Scientist: The target is a MarR family transcriptional regulator from Enterobacteriaceae: MLDKLGLTYPQYLVMITLWNQDGRTVKELGGILFLESSTLTPLLKRLESAGLITRTRNPKDEREVLIHLTEKGDTLKIEASNITRCIVDTLGMDADAVADIKSSVDKIRDRLHRAQRPDN

The starting nanobody is: QVQLQESGGGLVQAGDSLRLSCAASGRTFSTFNMGWFRQAPGKEREFVAGIMSIGGSTHYADFVKGRFTISRDNVKNTVYLQMNSLKPEDTAVYYCAALRVSYGGGDFLLDTYWGQGTQVTVSS

Here is the predicted structure of the unmutated complex.
Amino acid sequence: MLDKLGLTYPQYLVMITLWNQDGRTVKELGGILFLESSTLTPLLKRLESAGLITRTRNPKDEREVLIHLTEKGDTLKIEASNITRCIVDTLGMDADAVADIKSSVDKIRDRLHRAQRPDN
Amino acid sequence: QVQLQESGGGLVQAGDSLRLSCAASGRTFSTFNMGWFRQAPGKEREFVAGIMSIGGSTHYADFVKGRFTISRDNVKNTVYLQMNSLKPEDTAVYYCAALRVSYGGGDFLLDTYWGQGTQVTVSS
């Protein structure tokens, strides 16, 4: 599933964090994702090279690097939403059965998210 | 939701080893990325070690690499931090943390859960 996005799992987590809130520092990303900044730097360089993010110096503190989504990086979110389909892929069912199961899974997922974080 | 309880802290001498445990309650432990953070008095909380749910890769802060090992047991719903060659500067409250990634309502969601912490004190 993640290789269809062209992402490793740590890269996927970075993108999710930015889709949640853009414009984070490398230090903030590390703290959220349980990764050291030195581990993040080569990963972020690859994401930048793929055209998904930019890395710029913070104008308020030029020792900090800010990470922003590009337009390409932002629109990748739509394809990433299909990752929930991984459960369905293991069932080996026809297109109509797959659509029914997906609808049921989406409803369950949405109810769980509202129960946990109803304002999102 | 998940509740996290650290144990295994205490007072030790420099050069000693200590193993921290973090017991997690909840059915989905295996899906959480797990980590250890620490906070010394007057300092900001800092990352120590992390272990990913998918692939099981481990990650360490530069200052502890080589001395500490993070591991997890998804049957016991427990994450561990083996701390070897402890130094006085390792003195801190150590926190277990869990990161849950989910998707709903057109947005990705990130939830971080924290334990209460366990004190590690390393005397010279």

Colleague: Every structure and effect here is predicted, not measured, so real binding may differ.

Scientist: In the binder, M34 grazes target F34, and L109 has no lasting contact. True or false: M34W+L109H weakens predicted binding.

Colleague: False; it barely shifts, and the parent stays. W34 still only grazes target F34 and H109 finds no partner, which may explain it, although the pose moves and binder F37 leaves target G31.

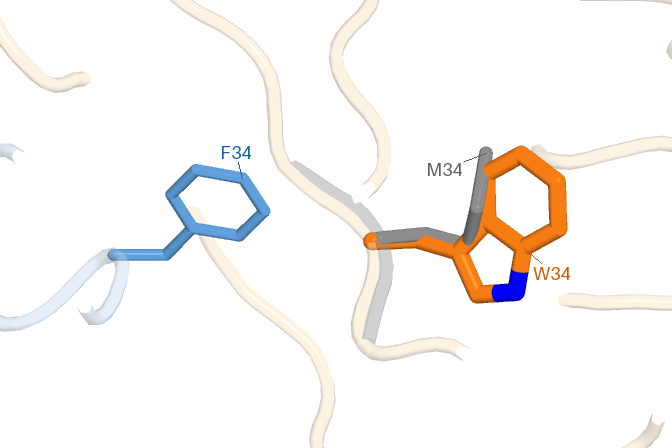
M34W beside target F34, with the old side chain gray, the new one orange and target residues blue. Throughout, dashed lines are the polar contacts of just the one model drawn; some don't hold up in repeat predictions, and the text doesn't count them.

Scientist: In the binder's CDR3 loop, V101 rests on target I16 and G106 brushes target K77. What is your verdict on V101Y+G106S: help, hindrance or neither?

Colleague: A predicted hindrance. No reliable pose emerges. Tyrosine may be too bulky beside target I16, but I can't separate its effect from the serine's.

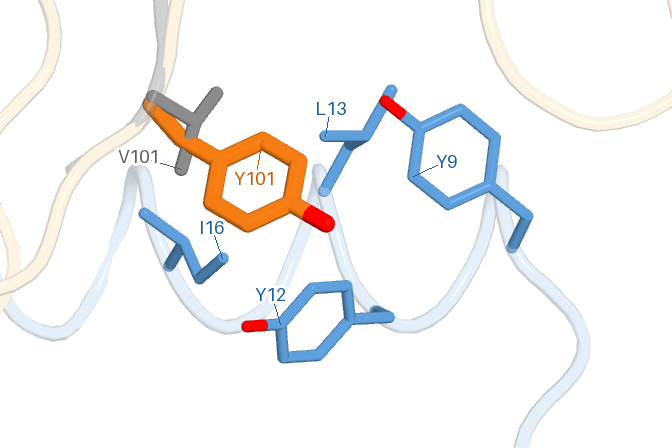
V101Y laid onto the parent's pose, with target Y9, Y12, L13 and I16.

Scientist: Binder G35 just reaches target F34, while binder D111 holds no contact. Can G35E+D111E be regarded as beneficial?

Colleague: No, it is predicted to be very detrimental. The variant cannot be placed with confidence. One possibility is that glutamate at 35 pushes bulk and charge against the target's F34 ring, where glycine leaves room.

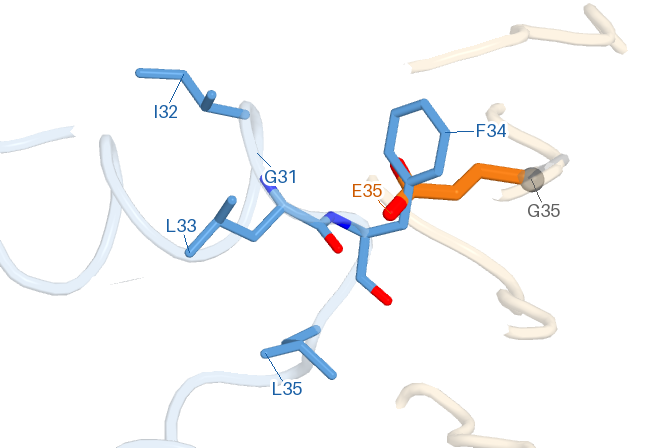
G35E laid onto the parent's pose, with target residues G31 through L35.

Scientist: Binder N33 hydrogen-bonds to target Y9, Y103 lies against target S81 and T84, and G106 brushes target K77. Is N33Q+Y103L+G106N favourable or unfavourable?

Colleague: Favourable in the prediction, and it becomes the parent. The pose shifts. Q33 keeps the bond and also reaches target F34, L103 stays on target T84, and N106 hydrogen-bonds to target R85. Binder M52 and L99 pick up target P10 and I32, respectively. The added reach of the two amides plausibly helps, though no replacement is tested alone.

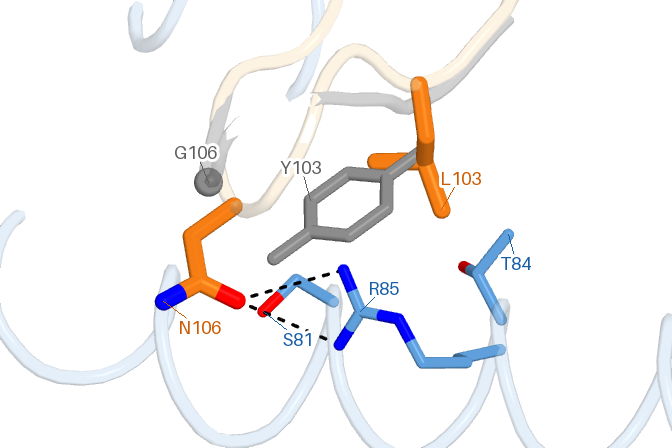
Y103L and G106N with target S81, T84 and R85.

Scientist: Binder F29 has no stable partner, and G35 skims target F34. True or false: F29A+G35Y lowers the expected affinity.

Colleague: True, the expected affinity falls sharply, and there is no dependable pose. Both glutamate and tyrosine at 35 accompany large losses, suggesting a shortage of space there, although each comes with another replacement.

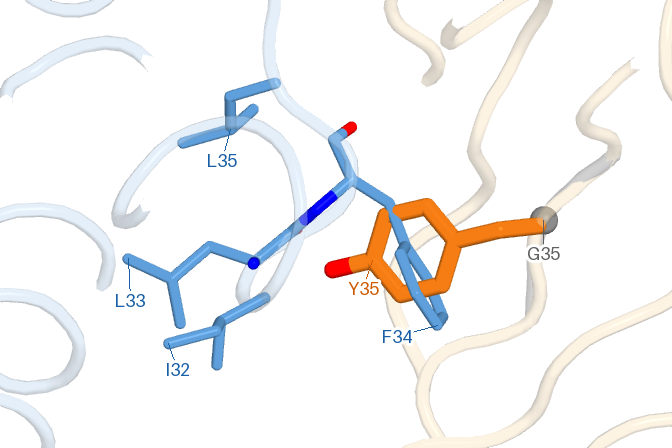
G35Y laid onto the parent's pose, with target I32, L33, F34 and L35.

Scientist: Binder F32 makes no lasting contact, and I54 in CDR2 leans on target Y9. Does F32L+I54L help, hinder or do neither?

Colleague: It helps predicted binding, and this variant is the new parent. L32 still has no partner, L54 still meets target Y9, and binder L99 loses target L33. The contacts don't explain the gain.

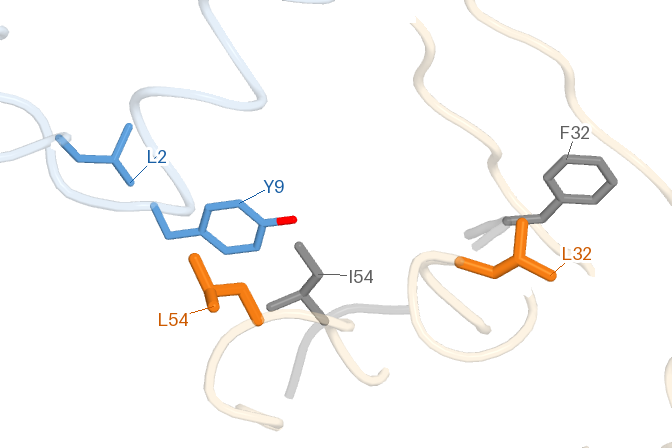
I54L and F32L with target L2 and Y9.

Scientist: In this parent, N106 hydrogen-bonds to target S81 and R85, M34 grazes target F34, and R100 has no regular contact. Would you call M34I+R100N+N106Q beneficial?

Colleague: No, it is modelled as detrimental. I34 and N100 change little at the interface, but Q106 loses both hydrogen bonds and only skims the target helix from K77 to R85. The extra methylene probably carries the amide past its partners.

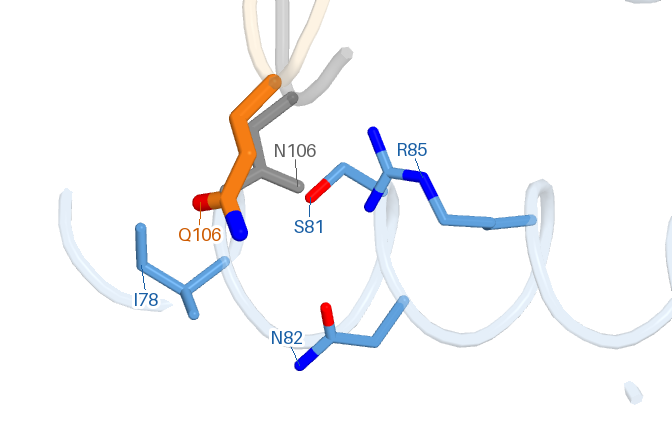
N106Q with target I78, S81, N82 and R85.

Scientist: Binder T28 sits against target D96 and D100, and the backbone of G105 hydrogen-bonds to target R85. State whether T28E+G105R is favourable or unfavourable.

Colleague: Unfavourable, by prediction. E28 has no lasting contact, and R105 loses the backbone bond. Binder F108 also leaves target S81, though L99 and L110 gain target L33 and I16. Charge repulsion could contribute at both sites, since glutamate is introduced near aspartates and arginine near arginine.

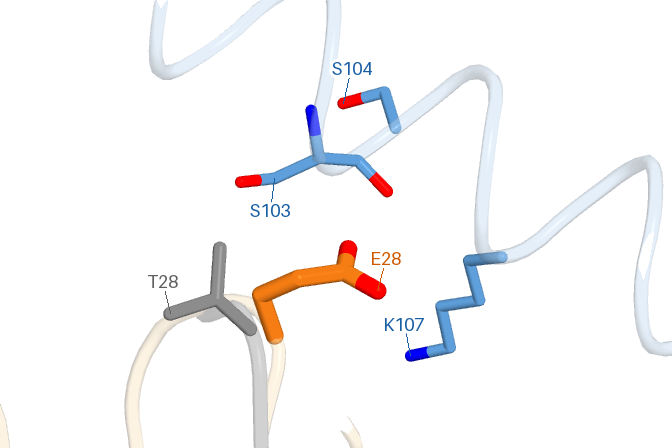
T28E in the variant's pose, with target S103, S104 and K107.

Scientist: Binder L54 touches target Y9, and L110 fits against target T17 and N20. True or false: L54Q+L110F makes a weaker binder in the model.

Colleague: True, it is predicted to be much weaker, with no trustworthy pose. Glutamine may be a poorer partner for the target's Y9 ring, or phenylalanine may crowd the helix carrying T17 and N20.

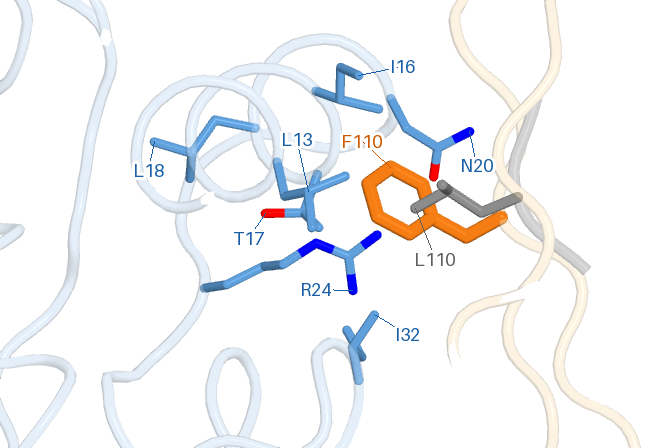
L110F laid onto the parent's pose, with target residues including I16, T17 and N20.

Scientist: Binder V101 contacts target I16. Binder F108 nestles among target I16, W19, K77, A80 and S81, its backbone bonding to N20. Your verdict on V101G+F108Y?

Colleague: A major hindrance to predicted binding. Without a convincing pose, I can only infer why: glycine removes nonpolar contact with target I16, while tyrosine adds a hydroxyl to a largely nonpolar pocket that may have no room for it.

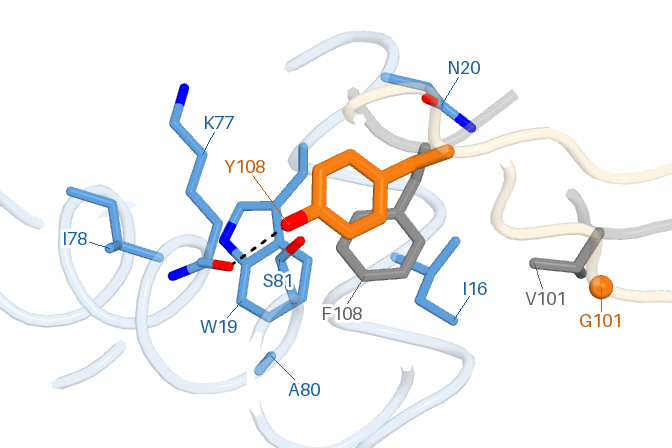
F108Y and V101G with target residues including I16, W19, K77 and A80.

Scientist: Binder F29 has no steady partner, L54 meets target Y9, and L103 meets target T84. Can F29L+L54I+L103A be considered beneficial?

Colleague: No, it is computed to be highly detrimental. L29 stays unengaged, A103 retains target T84, and I54 keeps target Y9 while adding I87 and L91. However, binder M52 loses target P10, and binder D107 loses its salt bridge to target K77. Shrinking residue 103 might unsettle CDR3, and more contacts at 54 evidently guarantee nothing.

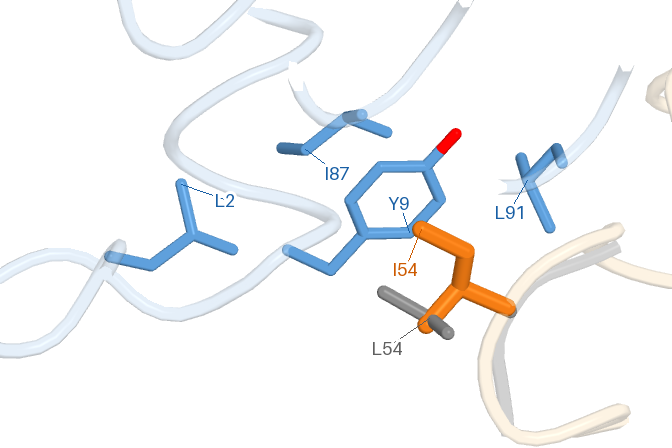
L54I with target L2, Y9, I87 and L91.

Scientist: Binder R27 touches target A99 and forms a salt bridge with target D100, S53 hydrogen-bonds to target Y9, and F108 fills the pocket by target W19. Is R27I+S53N+F108M favourable or unfavourable?

Colleague: Strongly unfavourable in the model. I27 disengages, N53 loses the hydrogen bond, and M108 lies on target Y12, I16 and T84, giving up most of the ring's contacts. Binder E44 loses its salt bridge to target K27, and M52 leaves target P10 and L13. These losses probably outweigh gains such as binder H59 reaching target T39.

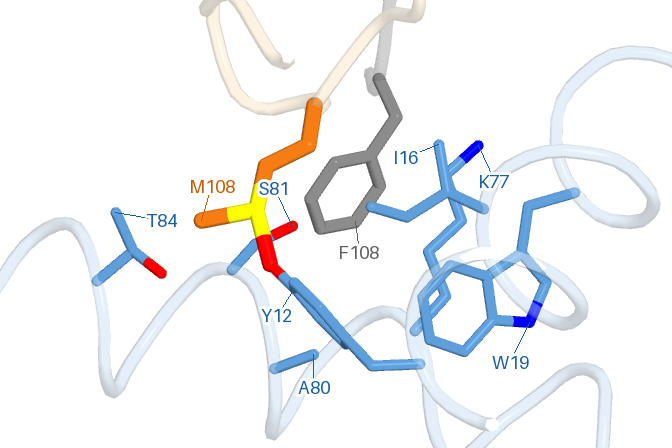
F108M with target residues including Y12, I16, W19 and T84.

Scientist: Binder A97 sits against target F34, and L103 against target T84. True or false: A97F+L103Y weakens computed binding.

Colleague: True, by a wide margin, and no credible pose results. Tyrosine at 103 is accommodated in the starting design, so I suspect F97, whose ring may compete for the space that target F34 occupies.

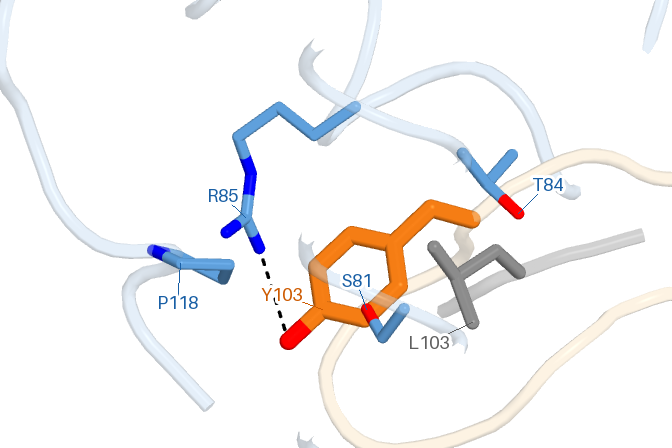
L103Y with target S81, T84, R85 and P118.

Scientist: Binder L54 rests on target Y9, while L109 lightly touches target N20. Is L54W+L109P a help, a hindrance or neither?

Colleague: A large predicted hindrance. P109 still brushes target N20, but W54 has no stable contact. Binder Q33 and M52 lose target L13, and M52 also loses target P10, despite some new CDR3 contacts. Tryptophan may not fit beside target Y9, or proline may distort the loop next to binder F108.

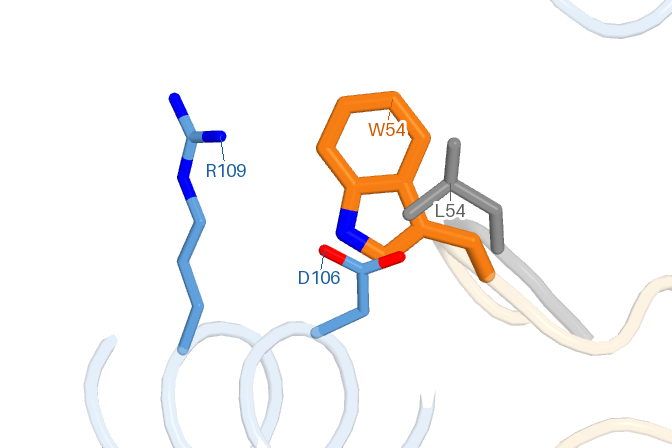
L54W in the variant's pose, with target D106 and R109.

Scientist: Binder L54 again starts on target Y9, and G104 has no persistent contact. Can L54Y+G104S be regarded as beneficial?

Colleague: Yes, it is predicted to be beneficial, and it becomes the parent. Y54 keeps target Y9 and adds L2 and I87, while S104 has no partner and binder M52 loses target P10. Tyrosine may span this nonpolar patch better than leucine without tryptophan's bulk, although serine could also contribute by shaping CDR3.

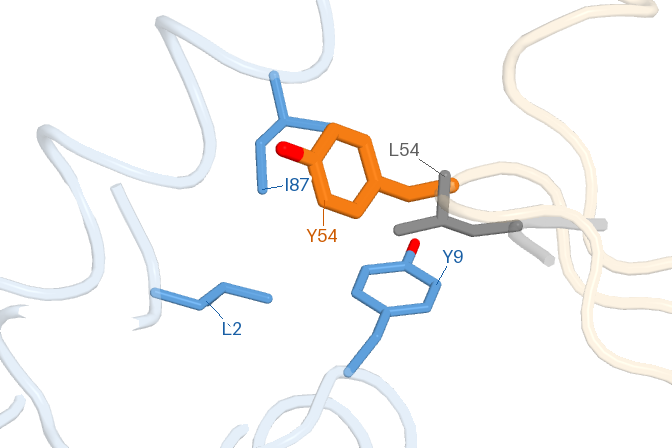
L54Y with target L2, Y9 and I87.

Scientist: Binder F29 remains unengaged, and D107 forms a salt bridge with target K77. State whether F29A+D107N is favourable or unfavourable.

Colleague: Unfavourable for predicted binding. N107 holds target K77 through a hydrogen bond, probably a poorer link than the charge pair. CDR1 contacts change too: A29 reaches target L91 as binder S30 and T31 leave it, binder L32 gains target Y9 and L13, and Q33 trades its bond to target Y9 for the backbone of target L33. Either replacement could be responsible.

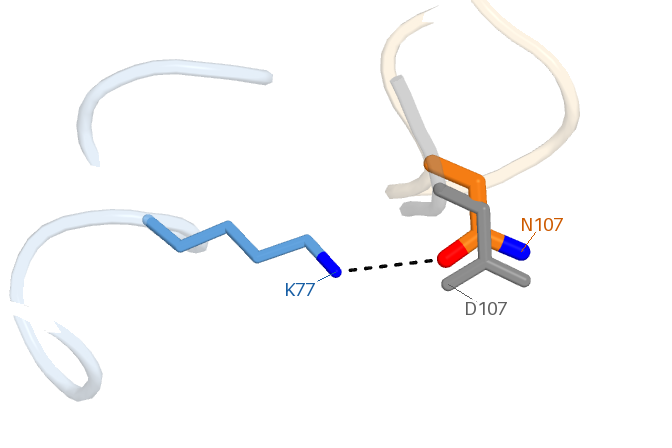
D107N with target K77.

Scientist: Which design comes out best overall?

Colleague: The one carrying F32L+N33Q+I54Y+Y103L+G104S+G106N. Its predicted binding is far better than the start's, and its interface is modelled with confidence: QVQLQESGGGLVQAGDSLRLSCAASGRTFSTLQMGWFRQAPGKEREFVAGIMSYGGSTHYADFVKGRFTISRDNVKNTVYLQMNSLKPEDTAVYYCAALRVSLSGNDFLLDTYWGQGTQVTVSS

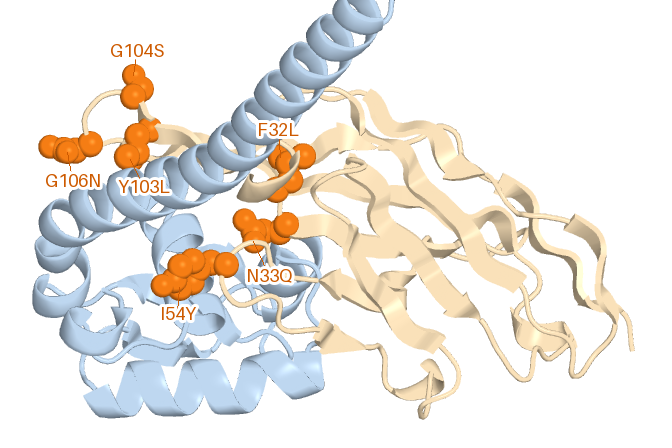
The final complex, with the target pale blue, the binder pale orange and side chains that differ from the start as orange spheres.

Scientist: So what does this target want from a binder?

Colleague: The replacements come in groups, so the preferences at each position are inferred. Around target Y9, the predictions favour hydrogen bonds from binder Q33 and S53, with M52 and Y54 supplying nonpolar surface. Target F34 lies against binder F37, F47, A97 and L99, and seems to need small residues at binder positions 35 and 97.

In CDR3, they favour compact nonpolar V101 on target I16, L110 on target T17 and N20, and phenylalanine at 108 between target I16, W19 and A80. Along the target helix from K77 to R85, binder L103 provides packing, G105 a backbone hydrogen bond, N106 a short amide, and D107 a negative charge for target K77.

They argue against bulk at binder 35 or 97, tryptophan or glutamine at 54, large size changes at 101, replacing F108, and placing like charges near target D96, D100 or R85.